# Designing an antibody against an OsmC-like protein

The target is an OsmC-like protein from Agaricomycetes.

Target sequence: MTLENHKYTAHATARGQGRNGEVKSNDDEGLTLRLAMPQSLGGEGDGQNPEKLFAMGYAACLLSAIQMVSNQFGKTSEAKNAVVHTQVHLGKPKDADGFALEVEIQVEGVDQELIDAGHKACPYSRALAHGAVVKVTKKD

Starting antibody Fv, numbered sequentially along each chain: VH: QVQLVQSGAEVKKPGSSVKVSCKASGGTLSPYEVSWVRQAPGQGLEWMGGILVLFDLPNYAQKFQGRVTITADESTSTAYMELSSLRSEDTAVYYCARGILRGHFVIGFDIWGQGTMVTVSS VL: DIQMTQSPSTLSASVGDRVTITCRASQSIEDDLAWYQQKPGKAPKLLIYKASSLQSGVPSRFSGSGSGTEFTLTISSLQPDDFATYYCQQYDNTPYTFGGGTKVEIK

A model of the two together, with the target as the first chain:
């Protein structure tokens, strides 16, 4: 999907080496997280990782989308208590080299109709289903 | 101080439409919800619908679904309510009200427009 | 839709009286309730939100209490400026709904 204009822009920087990497939000209220490989992949497991961050971002975004569209369904009371559970799986794709992601999501406190509407409206869901514009260039 | 200033009174014939404007002065509407509430003469308050301004996402009470359209123009800080297929029962004062948001949910209407009298008569 | 039942519909009181207005919801609305004051020919004015939180600029003689289905607005010592109609409103679930109003009149 191509955007007509940019309503909000978040900035982040990742740096460092191996298990001692760091990711930082460069916005007003800074967030700095140390990265480490999970123990299941042979790391120390004492830091954060890209799959956790993606799962957290997606859960927050989908909850917001569900709550936003609940007004149109007369279901704001239930939506206030909704809980979104995301699972982001990292694994080897069947027909390509390297790693890829799969996502499973369960939602508590609202019915499937509202979940489907929220999923359809969610920017993360839209990016995964239809793609997003991504530009990758060298920074001098 | 933010104020909501509405368009002037209107006299309409049955079957026609009316469009009422609600302009914010001294502030913006973007971080808020704007609702429309009407009051027939000598009667109580009735919520018609509202719009999450930032997201351009309206919602309507079922009673008005299909007859009401609520829009907002962020560039002019103005919200609009259009009610079609007018009947004598639609004679009322129409208020716009600013809804304070916690997340995506209204937690009260803290600023109200002065009201717009719409009279529907033959 | 959530029905809001407000009582009494009319109340006569004197300056200095303690006034209590009751609002009942047809189902739990937790604390998602506001109180408004309206004078003839004027728009409503927000007094209380979240059942008990006083809006900025509202005199402290106004207070709200309750949760779930039963709510009250109290004016601890009625002043001449307080003769008006009062409405409760739920915002727990759309459509948002108002009580029928309570007119507070001079005795």
């Amino acid at each position: 999907m191509t955007l007509e204009n940019h309503k909000y822009t978040a900035h982040a920087t990742a740096r460092g080496q191996g298990r001692n990497g760091e990711v930082k939000s460069n916005d007003d209220e800074g967030l700095t997280l140390r990265l480490a490989m999970p123990q299941s992949l042979g790391g120390e497991g004492d830091g954060q990782n890209p799959e956790k961050l993606f799962a957290m971002g997606y859960a927050a975004c989908l909850l917001s989308a569900i709550q936003m569209v609940s007004n149109q369904f007369g279901k704001t009371s239930e939506a206030k208590n909704a809980v979104v559970h995301t699972q982001v799986h990292l694994g080897k794709p069947k027909d390509a080299d390297g790693f890829a992601l799969e996502v499973e999501i369960q939602v508590e406190g609202v019915d499937q109709e509202l979940i489907d509407a929220g999923h359809k409206a969610c920017p993360y869901s839209r990016a995964l289903a239809h793609g997003a514009v991504v530009k990758v260039t060298k920074k001098d | 101080q933010v104020q909501l200033v509405q368009s002037g009174a209107e006299v309409k014939k049955p079957g026609s439409s009316v469009k009422v404007s609600c302009k914010a002065s001294g502030g913006t509407l973007s971080p808020y919800e704007v609702s429309w509430v009407r009051q027939a003469p000598g009667q109580g308050l009735e919520w018609m619908g509202g719009i999450l301004v930032l997201f351009d996402l309206p919602n309507y009470a079922q009673k008005f679904q299909g007859r009401v359209t609520i829009t907002a123009d962020e560039s002019t800080s103005t919200a609009y309510m259009e009610l079609s297929s007018l009947r004598s029962e639609d004679t009322a004062v129409y208020y716009c009200a600013r809804g304070i948001l916690r997340g995506h949910f209204v937690i009260g209407f803290d600023i109200w427009g002065q009201g717009t009298m719409v009279t529907v008569s033959s | 839709d959530i029905q809001m039942t407000q009582s009494p519909s009319t109340l006569s009181a004197s300056v200095g009286d303690r006034v209590t207005i009751t609002c009942r919801a047809s189902q739990s609305i937790e604390d998602d309730l506001a109180w408004y004051q309206q004078k003839p020919g004027k728009a409503p004015k927000l007094l209380i939100y979240k059942a008990s939180s006083l809006q900025s600029g509202v005199p402290s003689r106004f207070s709200g209490s309750g949760s779930g289905t039963e709510f009250t607005l109290t004016i601890s010592s009625l002043q001449p400026d307080d003769f008006a109609t009062y409405y409760c409103q739920q915002y727990d679930n759309t459509p948002y709904t108002f009580g029928g109003g309570t007119k507070v009149e001079i005795k």

All structures and outcomes here are computed rather than measured, with each effect judged by comparing predicted interfaces.

## The CDR loops along the target's helices

Step 1. What does heavy L52F + heavy P58Y + heavy F105V + light D92E do to the starting design?

Result: Predicted binding is greatly reduced, so the start remains the reference, the best design so far. In it, heavy F105 rests against target Q67, T76, A79 and K80, while light D92 forms a salt bridge with that lysine. The variant cannot be placed reliably, and no single mutation can be blamed.

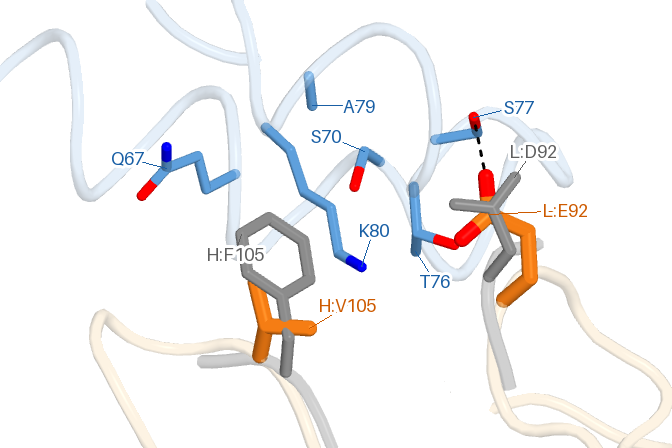
Light D92E and heavy F105V near target Q67, T76 and K80, with old side chains gray, new ones orange and target residues blue. In every panel, a dashed line is a polar contact in that particular model; the text goes by what most predictions agree on, which may be fewer bonds.

Step 2. What if light D92Y alone trades the acid in CDR-L3 for a ring?

Result: Predicted binding is essentially unchanged, and the reference stays. Tyrosine gives up the salt bridge to target K80 and the hydrogen bonds to target S77, but lies against that serine and keeps its backbone bonds to target T76 and K80. New contacts, including a bond from light N93 to target S77, may compensate.

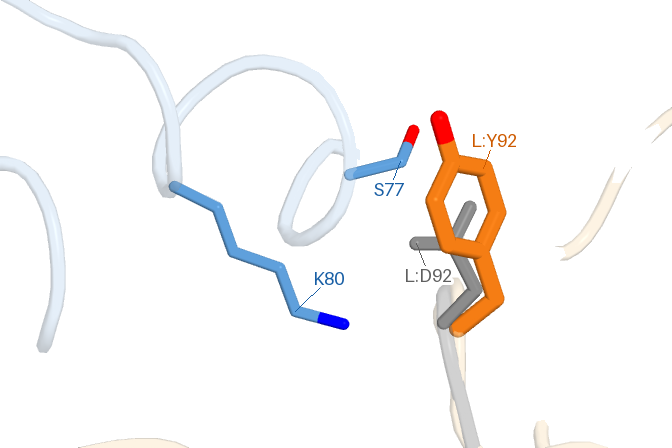
Light D92Y beside target S77 and K80.

Step 3. How does light T94D, two residues along, fare?

Result: It is expected to hurt badly. The threonine's hydroxyl bonds to the backbone of target N71, and its own backbone bonds to target T76. With aspartate, no dependable pose emerges, perhaps because a carboxylate cannot donate a hydrogen bond as a hydroxyl can.

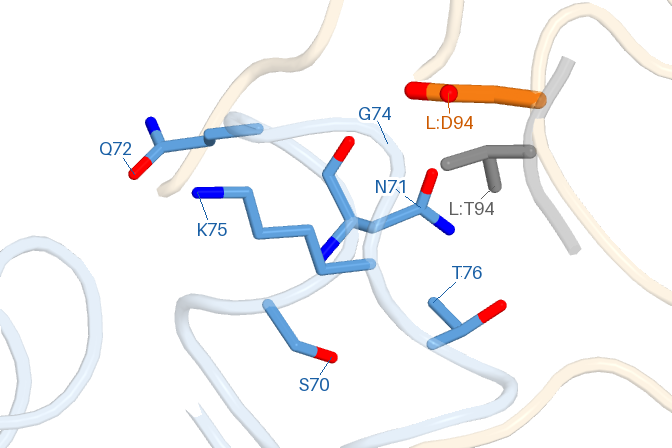
Light T94D with target N71, G74 and T76.

Step 4. What follows from heavy F55Q + heavy F105R + light D32Y + light D92Q?

Result: Predicted binding falls sharply. The set replaces the rings touching target M68 and Q67 and removes both acids paired with target K80. The variant's placement is uncertain, so these losses cannot be weighed separately.

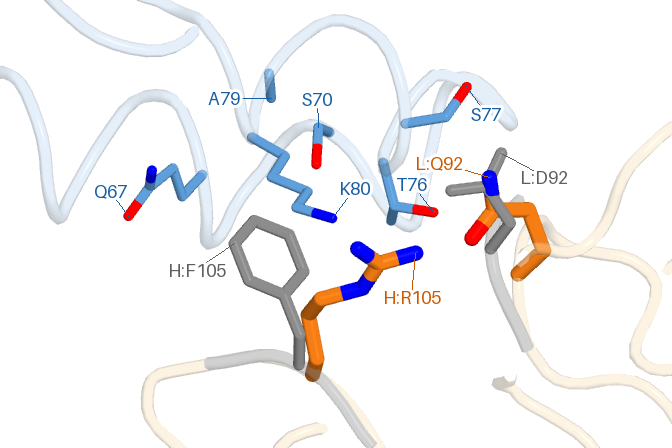
Heavy F105R and light D92Q near target Q67, S77 and K80.

## CDR-H3 and target Q67

Step 5. What happens when heavy H104M puts a flexible, nonpolar side chain in CDR-H3?

Result: Predicted binding is improved, and this becomes the reference. Methionine loses histidine's hydrogen bond to target S64 but still touches target Q67 and M68, and its backbone now bonds to target N71. A pliable side chain may let the loop settle better against the helix.

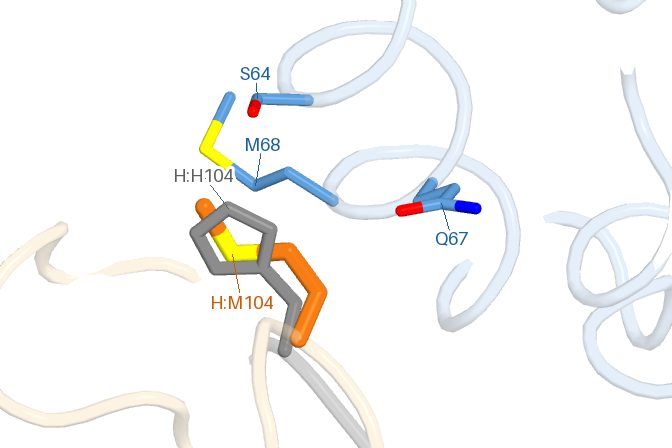
Heavy H104M with target S64, Q67 and M68.

Step 6. How does the new reference respond to heavy M104V + heavy F105E + light D32E + light N93Q?

Result: The combination is expected to hurt severely. It alters both CDR-H3 residues lying on target Q67, an acid paired with target K80, and an asparagine that bonds to the backbone of target G74, T76 and S77. Without a trustworthy pose, the cause stays unresolved.

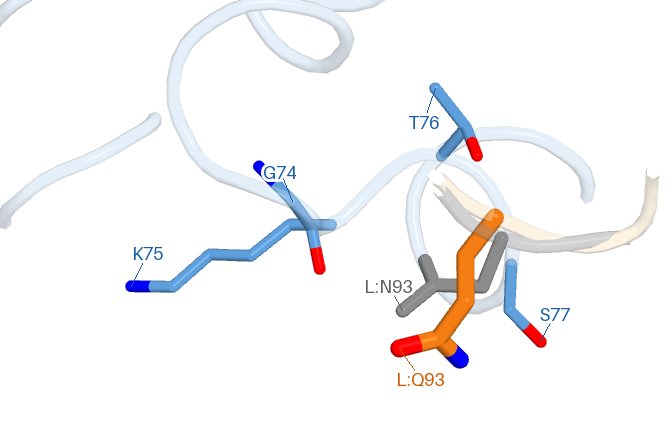
Light N93Q, overlaid on the earlier design's pose, near target G74, T76 and S77.

Step 7. What does heavy F105L do by itself?

Result: Predicted binding is reduced. Leucine still reaches target Q67, T76 and K80, but misses target A79. It is hydrophobic like phenylalanine, which suggests that size or shape also counts here.

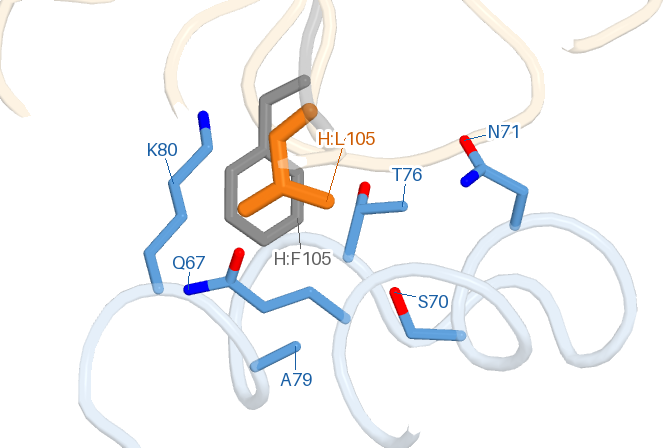
Heavy F105L among target Q67, T76, A79 and K80.

Step 8. And heavy F105A, which leaves only a methyl group?

Result: The predicted loss of binding is large. Of the surface that the ring covers, alanine only grazes target K80. The likely cost is an unfilled patch, where even polar target residues offer carbon atoms to pack against.

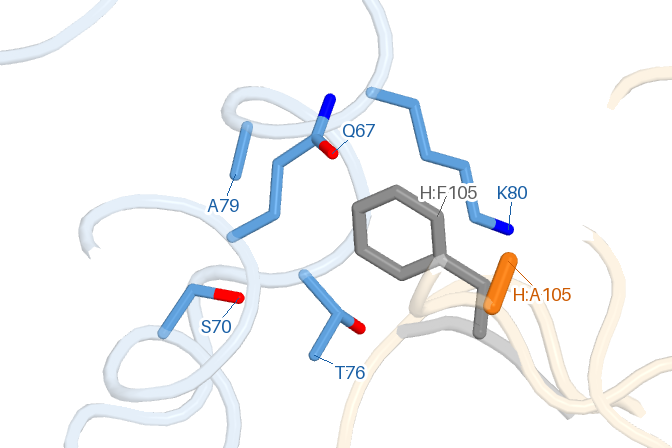
Heavy F105A with target Q67, T76, A79 and K80.

## CDR-L3 and target N71

Step 9. What comes of heavy L52A + heavy L57M + light D92L + light Y96G?

Result: Predicted binding is much reduced. Heavy A52 and light G96 lose their predecessors' faint contacts with target N71, heavy M57 exchanges target Q72 for V69, and light L92 has no salt bridge. Light T94 also bonds to the side chain of target N71 instead of its backbone. Any of these changes could contribute.

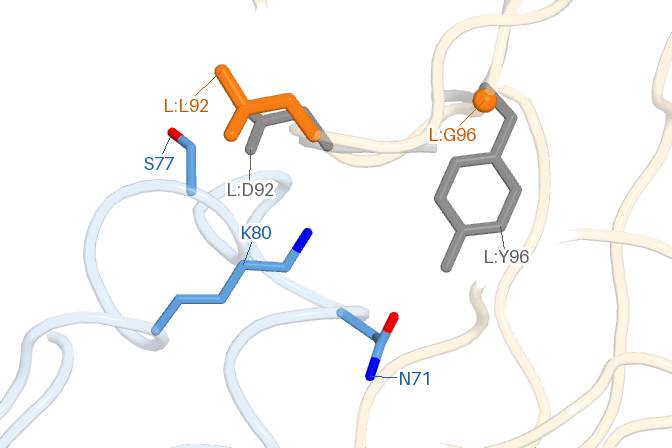
Light D92L and light Y96G near target N71, S77 and K80.

Step 10. What is the effect of light T94I, which keeps a branched side chain but has no hydroxyl?

Result: It is expected to hurt. Isoleucine touches target N71 and bonds to it through the antibody's backbone, but both of threonine's original bonds are gone. Several CDR-H2 contacts with target N71 and Q72 also vanish. Gains elsewhere, including a salt bridge from light E30 to target K80, apparently fall short.

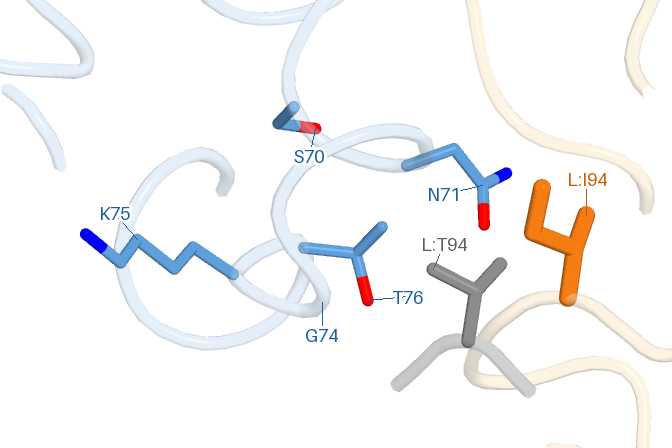
Light T94I beside target N71, G74 and T76.

Step 11. What about light T94V, nearly threonine's shape?

Result: Predicted binding drops steeply. Valine only brushes target N71, G74 and T76, and heavy N59 and light N93 lose contacts too. Together with the aspartate and isoleucine variants, this points to the hydroxyl as the useful feature. Isoleucine's extra packing may explain its smaller loss.

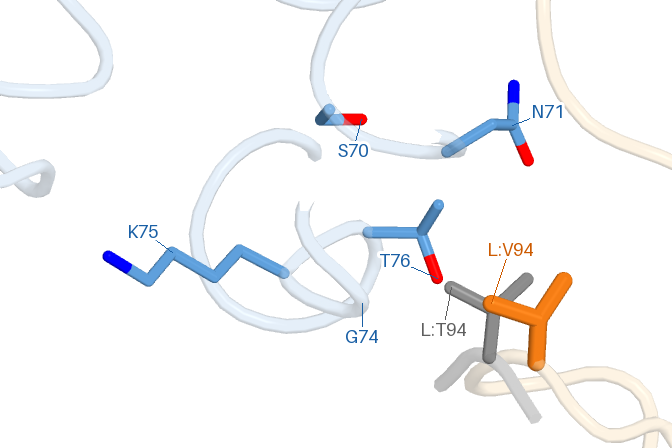
Light T94V near target N71, G74 and T76.

## The heavy loops from target Q67 to K80

Step 12. How does methionine fare at the next CDR-H3 position, in heavy F105M?

Result: The mutation reduces predicted binding. Like leucine, methionine keeps target Q67, T76 and K80 but loses target A79. A broad, flat ring seems to cover this patch better than a flexible chain.

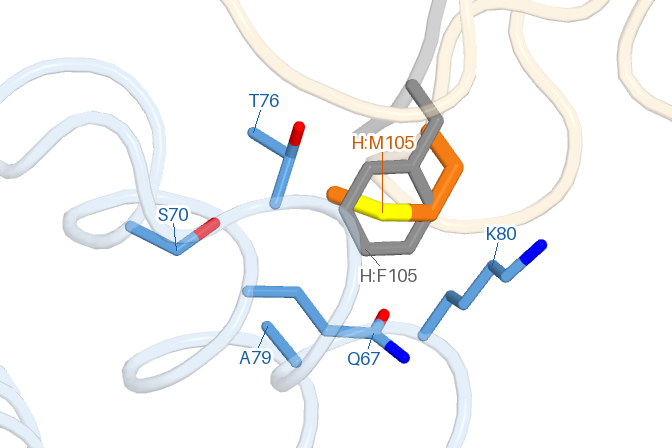
Heavy F105M among target Q67, T76, A79 and K80.

Step 13. Where does heavy L57F + heavy P58F + heavy F105H + light D92E lead?

Result: Predicted binding is reduced, and the contacts do not explain why. Heavy H105 keeps the phenylalanine's partners and adds hydrogen bonds to target Q67 and S70. Heavy F57 gains target V69, while heavy F58 and light E92 preserve the old contacts. Burying a polar ring may carry a cost, but this step does not isolate it.

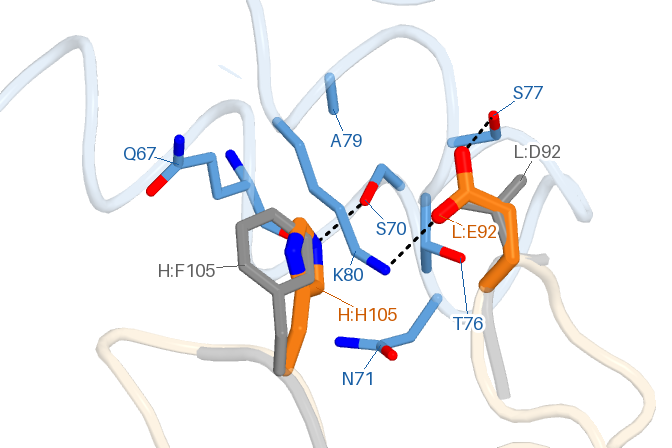
Heavy F105H and light D92E with target Q67, S70, S77 and K80.

Step 14. What does heavy L57Y do in CDR-H2?

Result: It is expected to help, and joins heavy H104M in the reference. Tyrosine retains target M68 and Q72, extends to target V69 and hydrogen-bonds to target Q72, although heavy P58 loses its backbone bond to that glutamine. A ring with a polar tip plausibly suits a surface where nonpolar residues adjoin an amide.

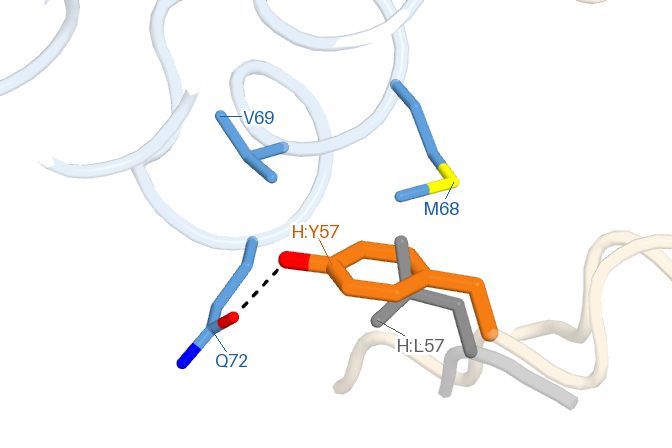
Heavy L57Y against target M68, V69 and Q72.

## CDR-H2 and CDR-L3 together

Step 15. What is the outcome of heavy E33N + heavy F55Y + heavy N59H + light D92Y?

Result: Predicted binding improves, and all four mutations enter the reference. Heavy H59 touches target Q72 as well as N71, heavy Y55 stays on target M68, and heavy position 33 has no lasting contact before or after. Light Y92 lies against target S77 but forgoes the salt bridge. Since light D92Y alone is neutral in step 2, the gain may come from the others, though none can be singled out.

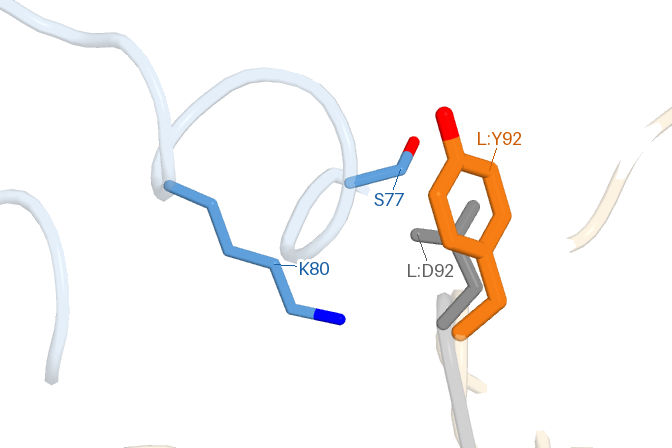
Light D92Y with target S77 and K80.

Step 16. How does heavy L54V + heavy Y55H + heavy P58V + light Y96S compare?

Result: This set is expected to hurt. The mutated heavy positions keep similar contacts, while light S96 loses a glancing touch on target N71. The cost may be indirect, as heavy L52 leaves target M68 and light Y92 loses backbone bonds to target T76 and S77.

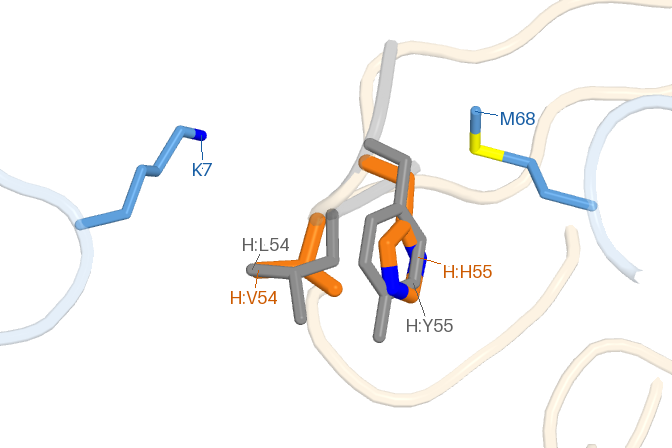
Heavy Y55H and heavy L54V near target K7 and M68.

Step 17. What happens with heavy L52I + heavy Y57M + light Y92D + light T94L?

Result: Predicted binding is greatly reduced, even though light D92 restores its salt bridge. Heavy I52 loses target M68, heavy M57 loses target V69, and light L94 leans on target T76 without threonine's hydrogen bonds. The single mutations at light 94 make that position a likely contributor.

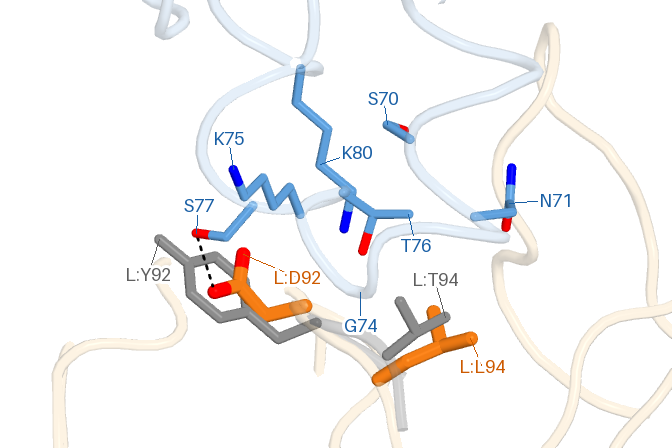
Light Y92D and light T94L with target N71, T76, S77 and K80.

## The whole interface

The best design is the reference from step 15, carrying heavy E33N + heavy F55Y + heavy L57Y + heavy N59H + heavy H104M + light D92Y. Its predicted binding is far better than the start's, and its interface is modelled with confidence.

Final sequence: VH: QVQLVQSGAEVKKPGSSVKVSCKASGGTLSPYNVSWVRQAPGQGLEWMGGILVLYDYPHYAQKFQGRVTITADESTSTAYMELSSLRSEDTAVYYCARGILRGMFVIGFDIWGQGTMVTVSS VL: DIQMTQSPSTLSASVGDRVTITCRASQSIEDDLAWYQQKPGKAPKLLIYKASSLQSGVPSRFSGSGSGTEFTLTISSLQPDDFATYYCQQYYNTPYTFGGGTKVEIK

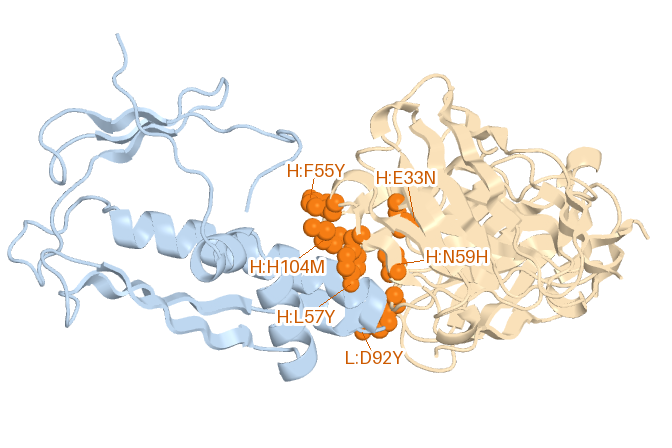
The final complex, with the target pale blue, the antibody pale orange and side chains that differ from the start as orange spheres.

The predictions favor a binder that covers the mostly helical stretch from target S64 to K80, largely through heavy-chain packing and light-chain hydrogen bonds. In CDR-H3, they prefer flexible methionine to histidine at heavy 104, and phenylalanine at heavy 105 to span target Q67, T76, A79 and K80. In CDR-H2, they favor tyrosine at heavy 57 over target M68, V69 and Q72. Its neighbors heavy Y55 and H59 are supported only as part of a group.

In CDR-L3, the favored residue at light 94 is threonine, whose hydroxyl reaches the backbone of target N71. Light 92 accepts aspartate or tyrosine, so its salt bridge appears dispensable. The best design also keeps the hydrogen bonds of light N93 and the salt bridges from light D32 to target K80 and heavy E74 to target K7, though none is tested alone.

The predictions argue against smaller or nonaromatic side chains at heavy 105, against an acid or a plain hydrocarbon at light 94, and against bundling mutations at either position with others, since every such set is expected to weaken binding.